Target, a bacterial EthD domain-containing protein: MHKLMVFIRRPADPAEFEERWSHEFVPRAERMPGVRRVTLTRVTGGLPGSLDLHLVHEFYFDDADTLRAAMESPEGRQAGQALMAFASAEVTLTFAEHLEMDLDNTPGAG

Starting nanobody (VHH): EVQLVESGGGVVQPGGSLRLSCVASRITRSLFLMAWYRQTPGNQRDWLATILLDWFTQYADSVKGRFTVSRDNAKNTVYLQMNSLRPEDTALYYCRDQEHEYWGQGTLVTVSS

Predicted starting complex, target first:
């Protein structure tokens, strides 16, 4: 699978940021065509010297072409425009291949 | 594969403005992720600005507020508007297709009195 990773650094006003995030960005982004899974990670802390992240929001797609089409769609463009209106300094976008392994592959275990 | 050609470079006085163009040809899809870089002799290419589609933009601190990246999808062209130019902006300017890692040939900008 492929995913769009939205990294959000700690904003000056986290409560104001999250209000605009949840009302202006999330509803539009979740409507992108081809989204198969959405995850939101709220960063609760880190070791000294770690990245100063607040949220990681990830959108999963079947492949790179589906991810690209979602971002080019009217829904994707509207979500991006909303995001840039309030969060241009805090946000970094990354595209990634996502691989998973299920460690519980033993047949008949319990 | 994609061919990128920069233009619009030239000689300009400090405080002046230039608009660079990057025209893409041999493309099978619309441009997705494009960037501008610059290079002085003996140094690595420095990232300046990125545009994703026609709306998500990012800038290096050294040019933020002075440079603006934009695009015209109908012309397969990416622009770099450079305002308030300084002597340290003198460099060879390149556009890059970040998705496919293709570079243009560059266009020279000289800022001098």
């Amino acid at each position: 699978m492929h995913k769009l990773m939205v990294f959000i650094r700690r904003p000056a006003d986290p409560a104001e940021f999250e209000e605009r995030w949840s009302h202006e960005f999330v509803p539009r982004a979740e409507r992108m065509p081809g989204v198969r899974r959405v995850t939101l990670t709220r960063v609760t802390g880190g070791l000294p010297g770690s990245l100063d992240l607040h949220l990681v929001h990830e959108f999963y797609f079947d492949d790179a072409d589906t991810l690209r089409a979602a971002m080019e769609s009217p829904e994707g463009r509207q979500a991006g425009q909303a995001l840039m209106a309030f969060a241009s300094a805090e946000v970094t976008l990354t595209f990634a291949e996502h691989l998973e392994m299920d460690l519980d592959n033993t047949p008949g275990a319990g | 594969e994609v061919q990128l050609v920069e233009s619009g470079g030239g000689v300009v006085q400090p405080g002046g403005s230039l608009r660079l163009s990057c025209v893409a040809s041999r493309i099978t899809r619309s441009l997705f992720l494009m960037a501008w870089y610059r290079q002085t002799p003996g140094n690595q290419r420095d990232w300046l600005a990125t545009i994703l589609l026609d709306w998500f933009t990012q800038y290096a601190d050294s040019v933020k507020g002075r440079f603006t990246v934009s695009r015209d999808n109908a012309k397969n062209t990416v622009y770099l508007q450079m305002n308030s130019l300084r002597p340290e902006d003198t460099a060879l300017y390149y556009c890059r297709d970040q998705e496919h890692e293709y570079w243009g040939q560059g266009t020279l900008v000289t800022v001098s009195s």

The site combined helical target residues (A64, D65, R68, M71, E72, R77, G80, Q81, L83, M84) with strand residues T92, L93 and F95. Numbering is sequential along each chain, not by an antibody scheme. All structures and binding effects here were computed rather than measured.

In the starting model, binder F32 in CDR1 and L52, L53, W55 and F56 in CDR2 covered a largely hydrophobic surface around target M71. Binder R29, D54 and E99 formed salt bridges with target D65, R77 and R68, respectively. Each variant was compared with the parent, meaning the best design up to that point.

## Variant 1

With F32S, L52N and F56Y, predicted binding was much weaker. In the parent, binder F32 and L52 both lay against target M71 and F95, while F56 covered target M84, V91 and L93. The variant could not be placed reliably, plausibly because small polar side chains suited the M71/F95 surface poorly.

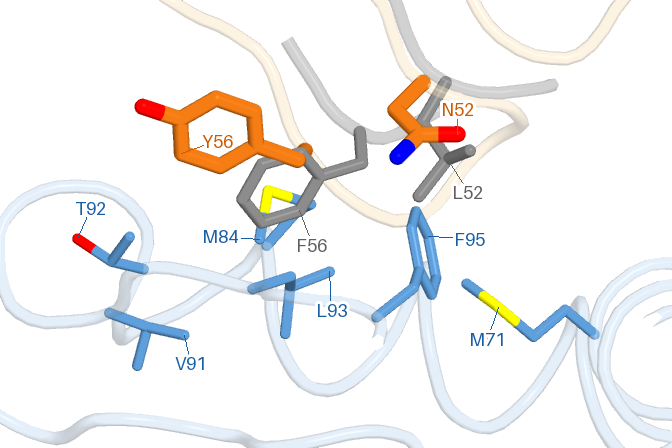
F56Y and L52N near target M71, M84, L93 and F95, with old side chains gray, new ones orange and target residues blue. Only one of the repeated predictions is pictured each time, with dashes for its possible hydrogen bonds; some don't hold up in repeat predictions, and the text doesn't count them.

## Variant 2

F56V in CDR2 increased predicted affinity. Valine kept target L93 but gave up M84 and V91. Elsewhere, binder D54 gained a backbone hydrogen bond to target Q81 and binder F32 reached target E72, while binder R29 lost its salt bridge. The benefit may have come from the loops resettling, since position 56 itself touched less. This became the parent.

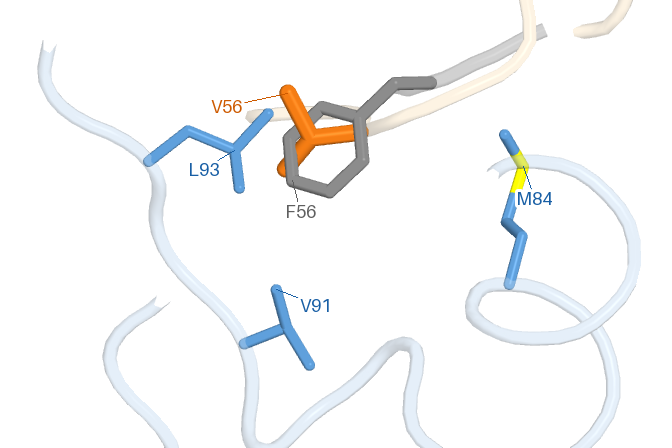
F56V beside target M84, V91 and L93.

## Variant 3

L52I, W55I and H100E together were predicted to be tolerated, with no clear gain. The parent's W55 had reached deep among target L4, F25, M32 and their neighbors. In a shifted pose, I55 rested on target R77, G80 and Q81 instead, and I52 added target L93 to its F95 contact. CDR3 position 100 had no lasting contact either way. The deep tryptophan appeared replaceable, but the parent stayed.

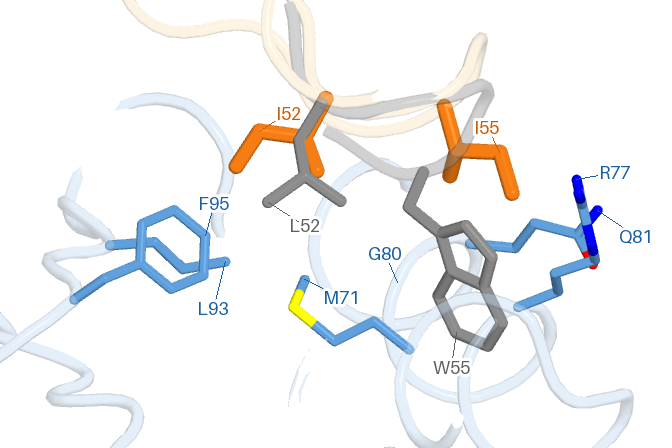
W55I and L52I near target R77, G80, Q81, L93 and F95, with the old binder laid onto the new pose.

## Variant 4

The combination F32L, D54G and W55Y came out far behind in the prediction. No dependable pose emerged. Glycine could not keep binder D54's salt bridge to target R77, and smaller side chains replaced both F32, which had touched target R68 and E72, and the buried W55. Any of these could have contributed.

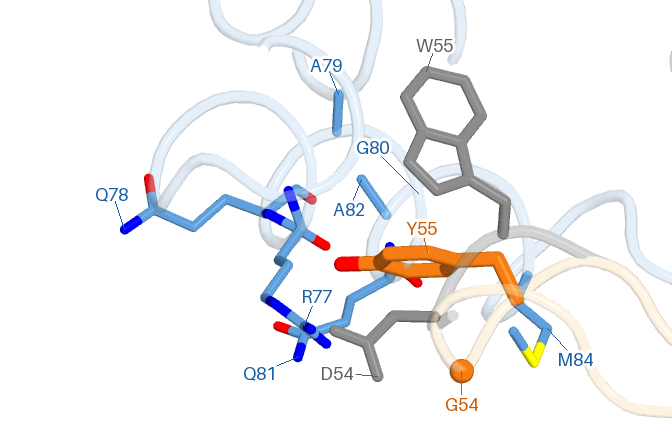
W55Y and D54G near target R77, G80 and Q81, with the variant laid onto the parent's pose.

## Variant 5

A variant carrying S30G, W55I, V56Y and E99W was predicted to bind better. In CDR3, W99 traded a salt bridge with target R68 for packing against A64, R68 and F95; an indole ring can suit both an arginine and an aromatic neighbor.

The pose shifted, with I55 moving out to target R77, G80 and Q81 and Y56 covering target M84 as well as L93. G30 lost serine's hydrogen bond to target R77 but bonded to R68 through the backbone. Broader hydrophobic coverage probably helped, though no change could be credited alone. All four were carried forward.

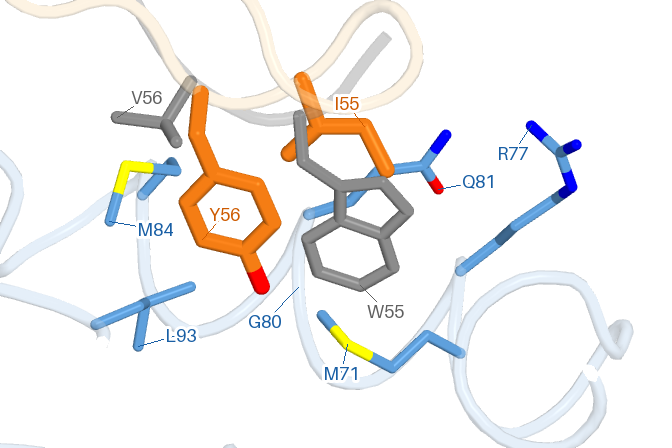
W55I and V56Y near target R77, G80, Q81, M84 and L93, with the old binder laid onto the new pose.

## Variant 6

Adding R29K, L52I and Q98D made predicted binding stronger. Binder R29 had paired with target E72 but crowded the positively charged R68, which K29 only grazed. I52 exchanged target M71 for L93 while keeping F95, and binder Y56 picked up M71. Position 98 stayed off the target. Reduced repulsion or better shared packing could explain the gain, and this became the parent.

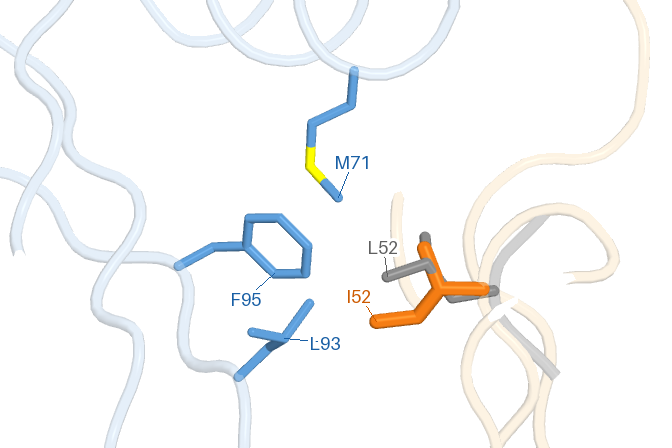
L52I beside target M71, L93 and F95.

## Variant 7

L53D in CDR2 was predicted to be damaging. Leucine had packed against target R77, and aspartate formed a salt bridge with it instead. Arginine's long stem also offers nonpolar surface, and covering it was apparently worth more than an ion pair that required shedding water. The parent kept L53.

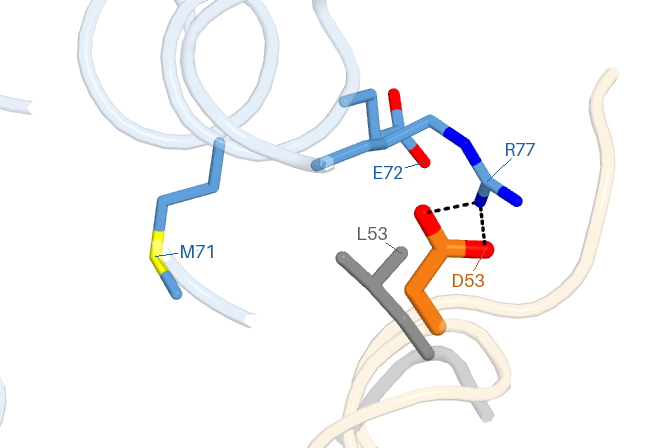
L53D beside target M71, E72 and R77.

## Variant 8

Restoring the starting CDR2 residues with I52L, I55W and Y56F decreased predicted affinity. L52 swapped target L93 for M71, and F56 gained target V91 but lost M71 and G80. W55 left target R77 and Q81 for M71, M84 and L93. Packing remained extensive, so the contacts did not clearly explain the loss.

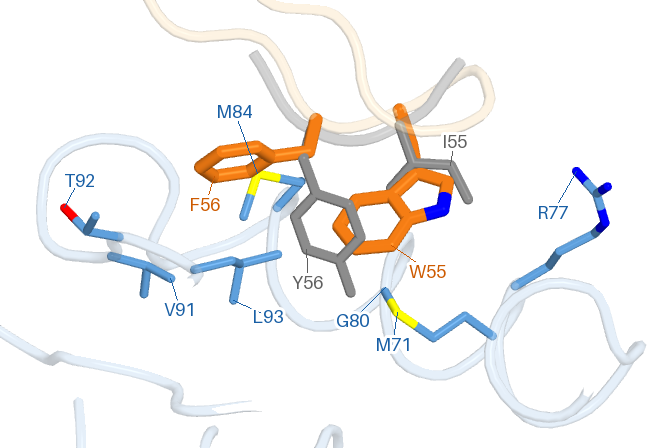
I55W and Y56F near target M71, R77, G80, M84, V91 and L93.

## Variant 9

With F32R, I55W and W99Q, the binder was predicted to bind far worse. Its position on the target became uncertain. Binder F32 and W99 had both contacted target R68 and F95, so replacing them removed the aromatic cover there and probably brought a positive charge near R68. The effect of I55W could not be separated out.

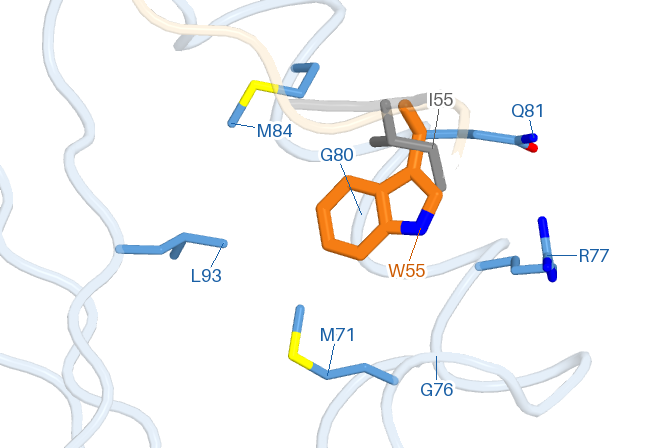
I55W near target M71, R77, G80, Q81, M84 and L93.

## Variant 10

T28P, L31I and E101G came out ahead in the prediction. In CDR1, P28 brushed target R68 where threonine had made no lasting contact, and I31 touched it as lightly as leucine had. CDR3 position 101 stayed off the target, while binder F32 regained target E72. These small differences explained little, although proline may have steadied the loop. All three changes entered the parent.

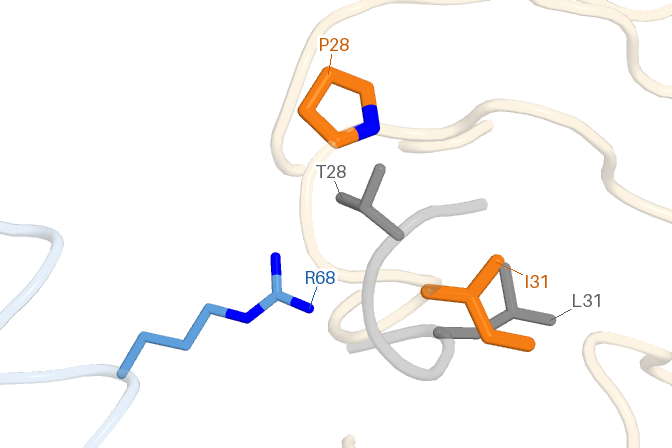
L31I and T28P beside target R68.

## Variant 11

Predicted binding was weaker with I31T, L33E and L53F. T31 gained a backbone hydrogen bond to target R68, E33 still touched target F95, and F53 added target E72 to leucine's M71 and R77 contacts. Binder I52 lost target L93. The extra contacts did not pay off, and the cause was unclear.

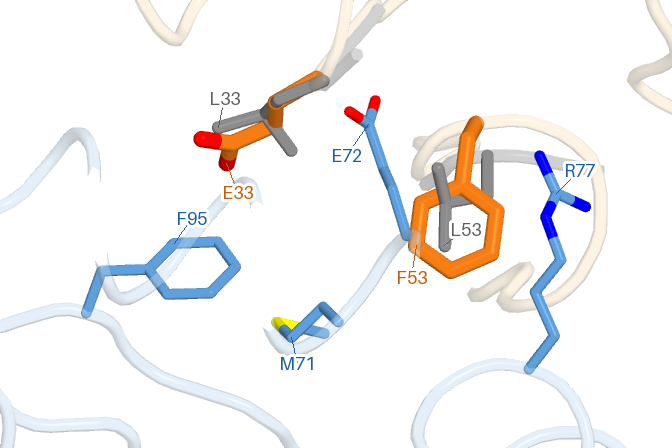
L53F and L33E near target M71, E72, R77 and F95.

## Variant 12

P28I, G30D, F32E and L53E decreased predicted affinity sharply. The model gave no trustworthy arrangement. Binder F32 and L53 had both covered target M71, so glutamates there probably put charge against nonpolar surface and near the acidic target E72. The changes at 28 and 30, both previously next to target R68, may also have mattered.

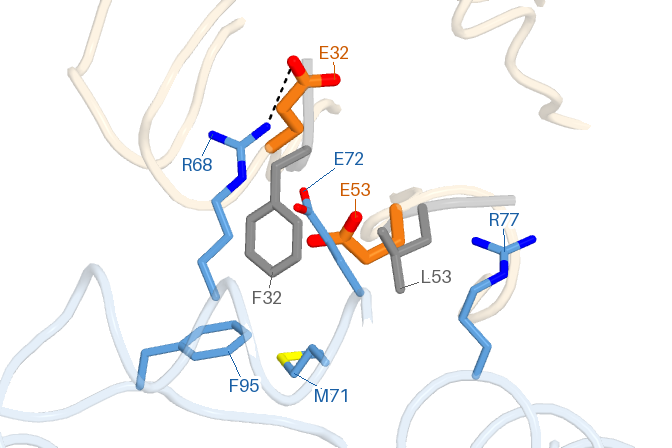
F32E and L53E near target R68, M71, E72, R77 and F95.

## Variant 13

L33E alone left predicted binding about the same. Glutamate touched target F95 as leucine had, and binder I52 again lost target L93. This suggested that variant 11 had suffered from I31T, L53F or the combination, rather than from L33E alone. The parent kept L33.

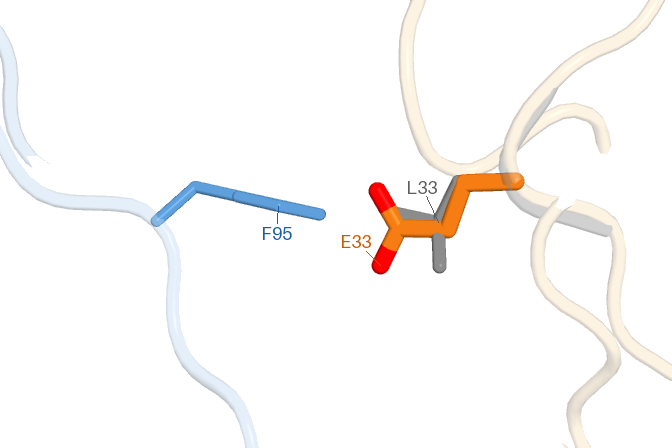
L33E beside target F95.

## Variant 14

Together, G30S, F32Y and T57I were predicted to be very damaging. Y32 kept target R68 and E72 but lost M71 and F95, perhaps because its hydroxyl fitted poorly on that nonpolar surface. S30 preserved the backbone bond to target R68, and position 57 still only skimmed target M84. Binder K29 also lost the parent's salt bridge to target D65 and backbone bond to R68.

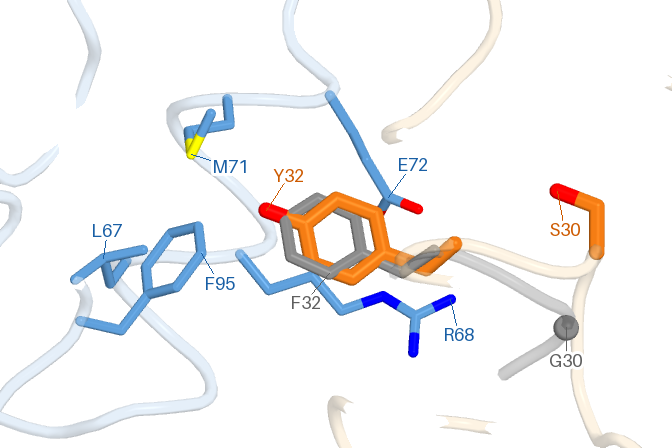
F32Y and G30S near target R68, M71, E72 and F95.

## Variant 15

The variant with K29R, G30E, T57V and W99I was predicted to bind much worse. I99 lost tryptophan's hold on target A64, R68 and F95. R29 switched its salt bridge from target D65 to E72 and pressed against the like-charged R68. V57 remained peripheral. New contacts, including a salt bridge from E30 to target R77, evidently did not compensate.

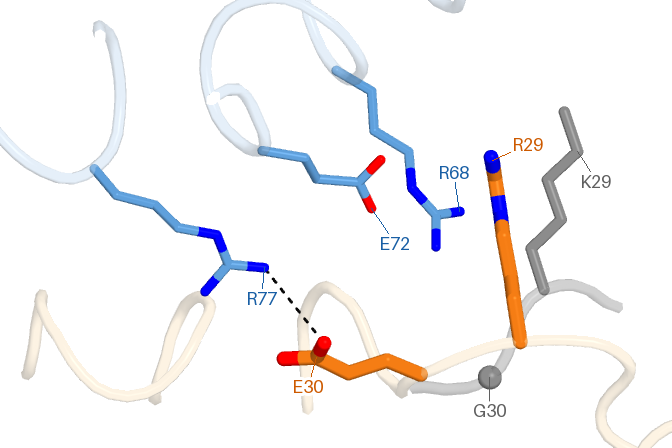
K29R and G30E near target R68, E72 and R77, with the old binder laid onto the new pose.

## Variant 16

K29R, G30S, I55W and W99E, all returns to starting residues, made predicted binding far weaker. E99 recovered its salt bridge with target R68 but gave up tryptophan's packing. R29 kept target D65 while crowding R68, and S30 kept its backbone bond. W55 moved from target R77 and Q81 toward M71 and L93, possibly competing with binder Y56 and I52, which lost those contacts.

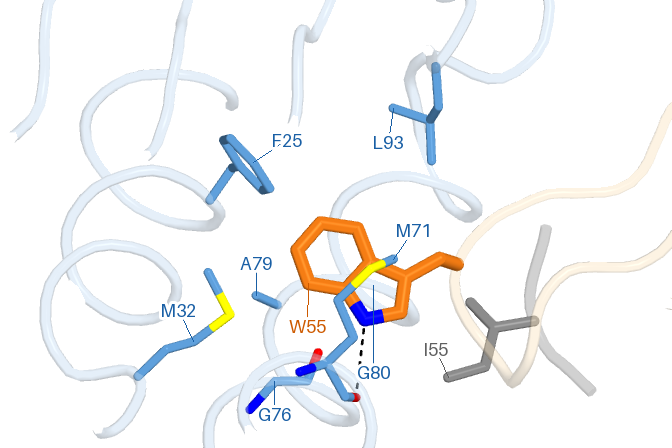
I55W near target F25, M32, M71, G80 and L93.

## Variant 17

With P28T, L53Y and I55V, predicted affinity decreased greatly. T28 lost proline's slight contact with target R68. Y53 kept target M71 and R77 and added a hydrogen bond to the G76 backbone, while V55 touched the same residues as isoleucine. Binder Y56 lost target M71 and G80 but bonded to the V91 backbone. Disturbed CDR2 packing may have contributed, though the contacts hardly accounted for so large a drop.

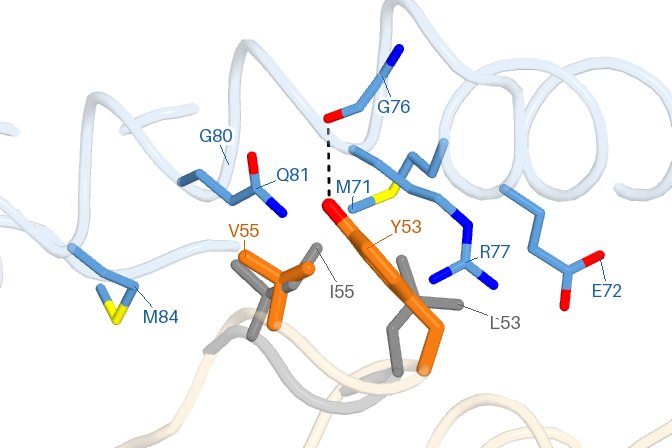
I55V and L53Y near target M71, G76, R77, G80 and Q81.

## The best design

Variant 10 was the best overall, with a confidently modelled interface and much stronger predicted binding than the start. It carried T28P, R29K, S30G, L31I, L52I, W55I, F56Y, Q98D, E99W and E101G.

Final sequence: EVQLVESGGGVVQPGGSLRLSCVASRIPKGIFLMAWYRQTPGNQRDWLATIILDIYTQYADSVKGRFTVSRDNAKNTVYLQMNSLRPEDTALYYCRDDWHGYWGQGTLVTVSS

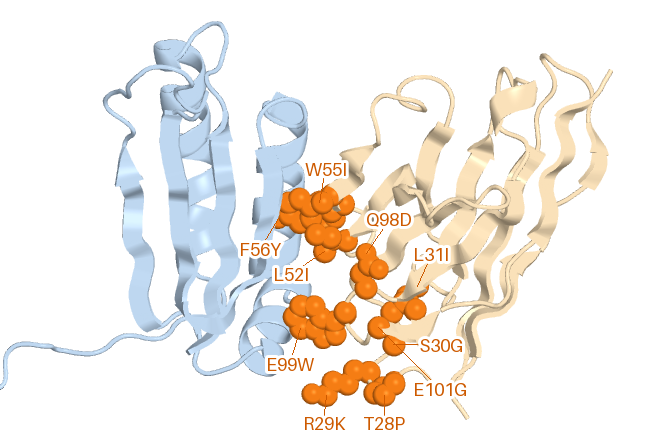
The whole final complex, with the target pale blue, the binder pale orange and side chains that differ from the start as orange spheres.

## What this target wants

The predictions favored continuous hydrophobic cover over target M71, L93, F95 and the stems of R68 and R77. Phenylalanine at binder 32 and tryptophan at 99 shared target R68 and F95. Every variant replacing F32, or W99 once it was present, fell far behind, although always alongside other changes.

In CDR2, the favored set was I52 on target L93 and F95, L53 on M71 and R77, I55 along R77, G80 and Q81, and Y56 across M71, G80, M84 and L93. Polar contacts bordered this core, with binder K29 pairing with target D65, binder D54 with target R77, and the backbone at 29 and 30 bonding to target R68. Position 33 tolerated either leucine or glutamate.

The predictions argued against trading packing for a salt bridge, most clearly at binder 53. With less certainty, they disfavored polar groups at 32, arginine at 29, aromatics at 53 and a return to tryptophan at 55 in the later parents.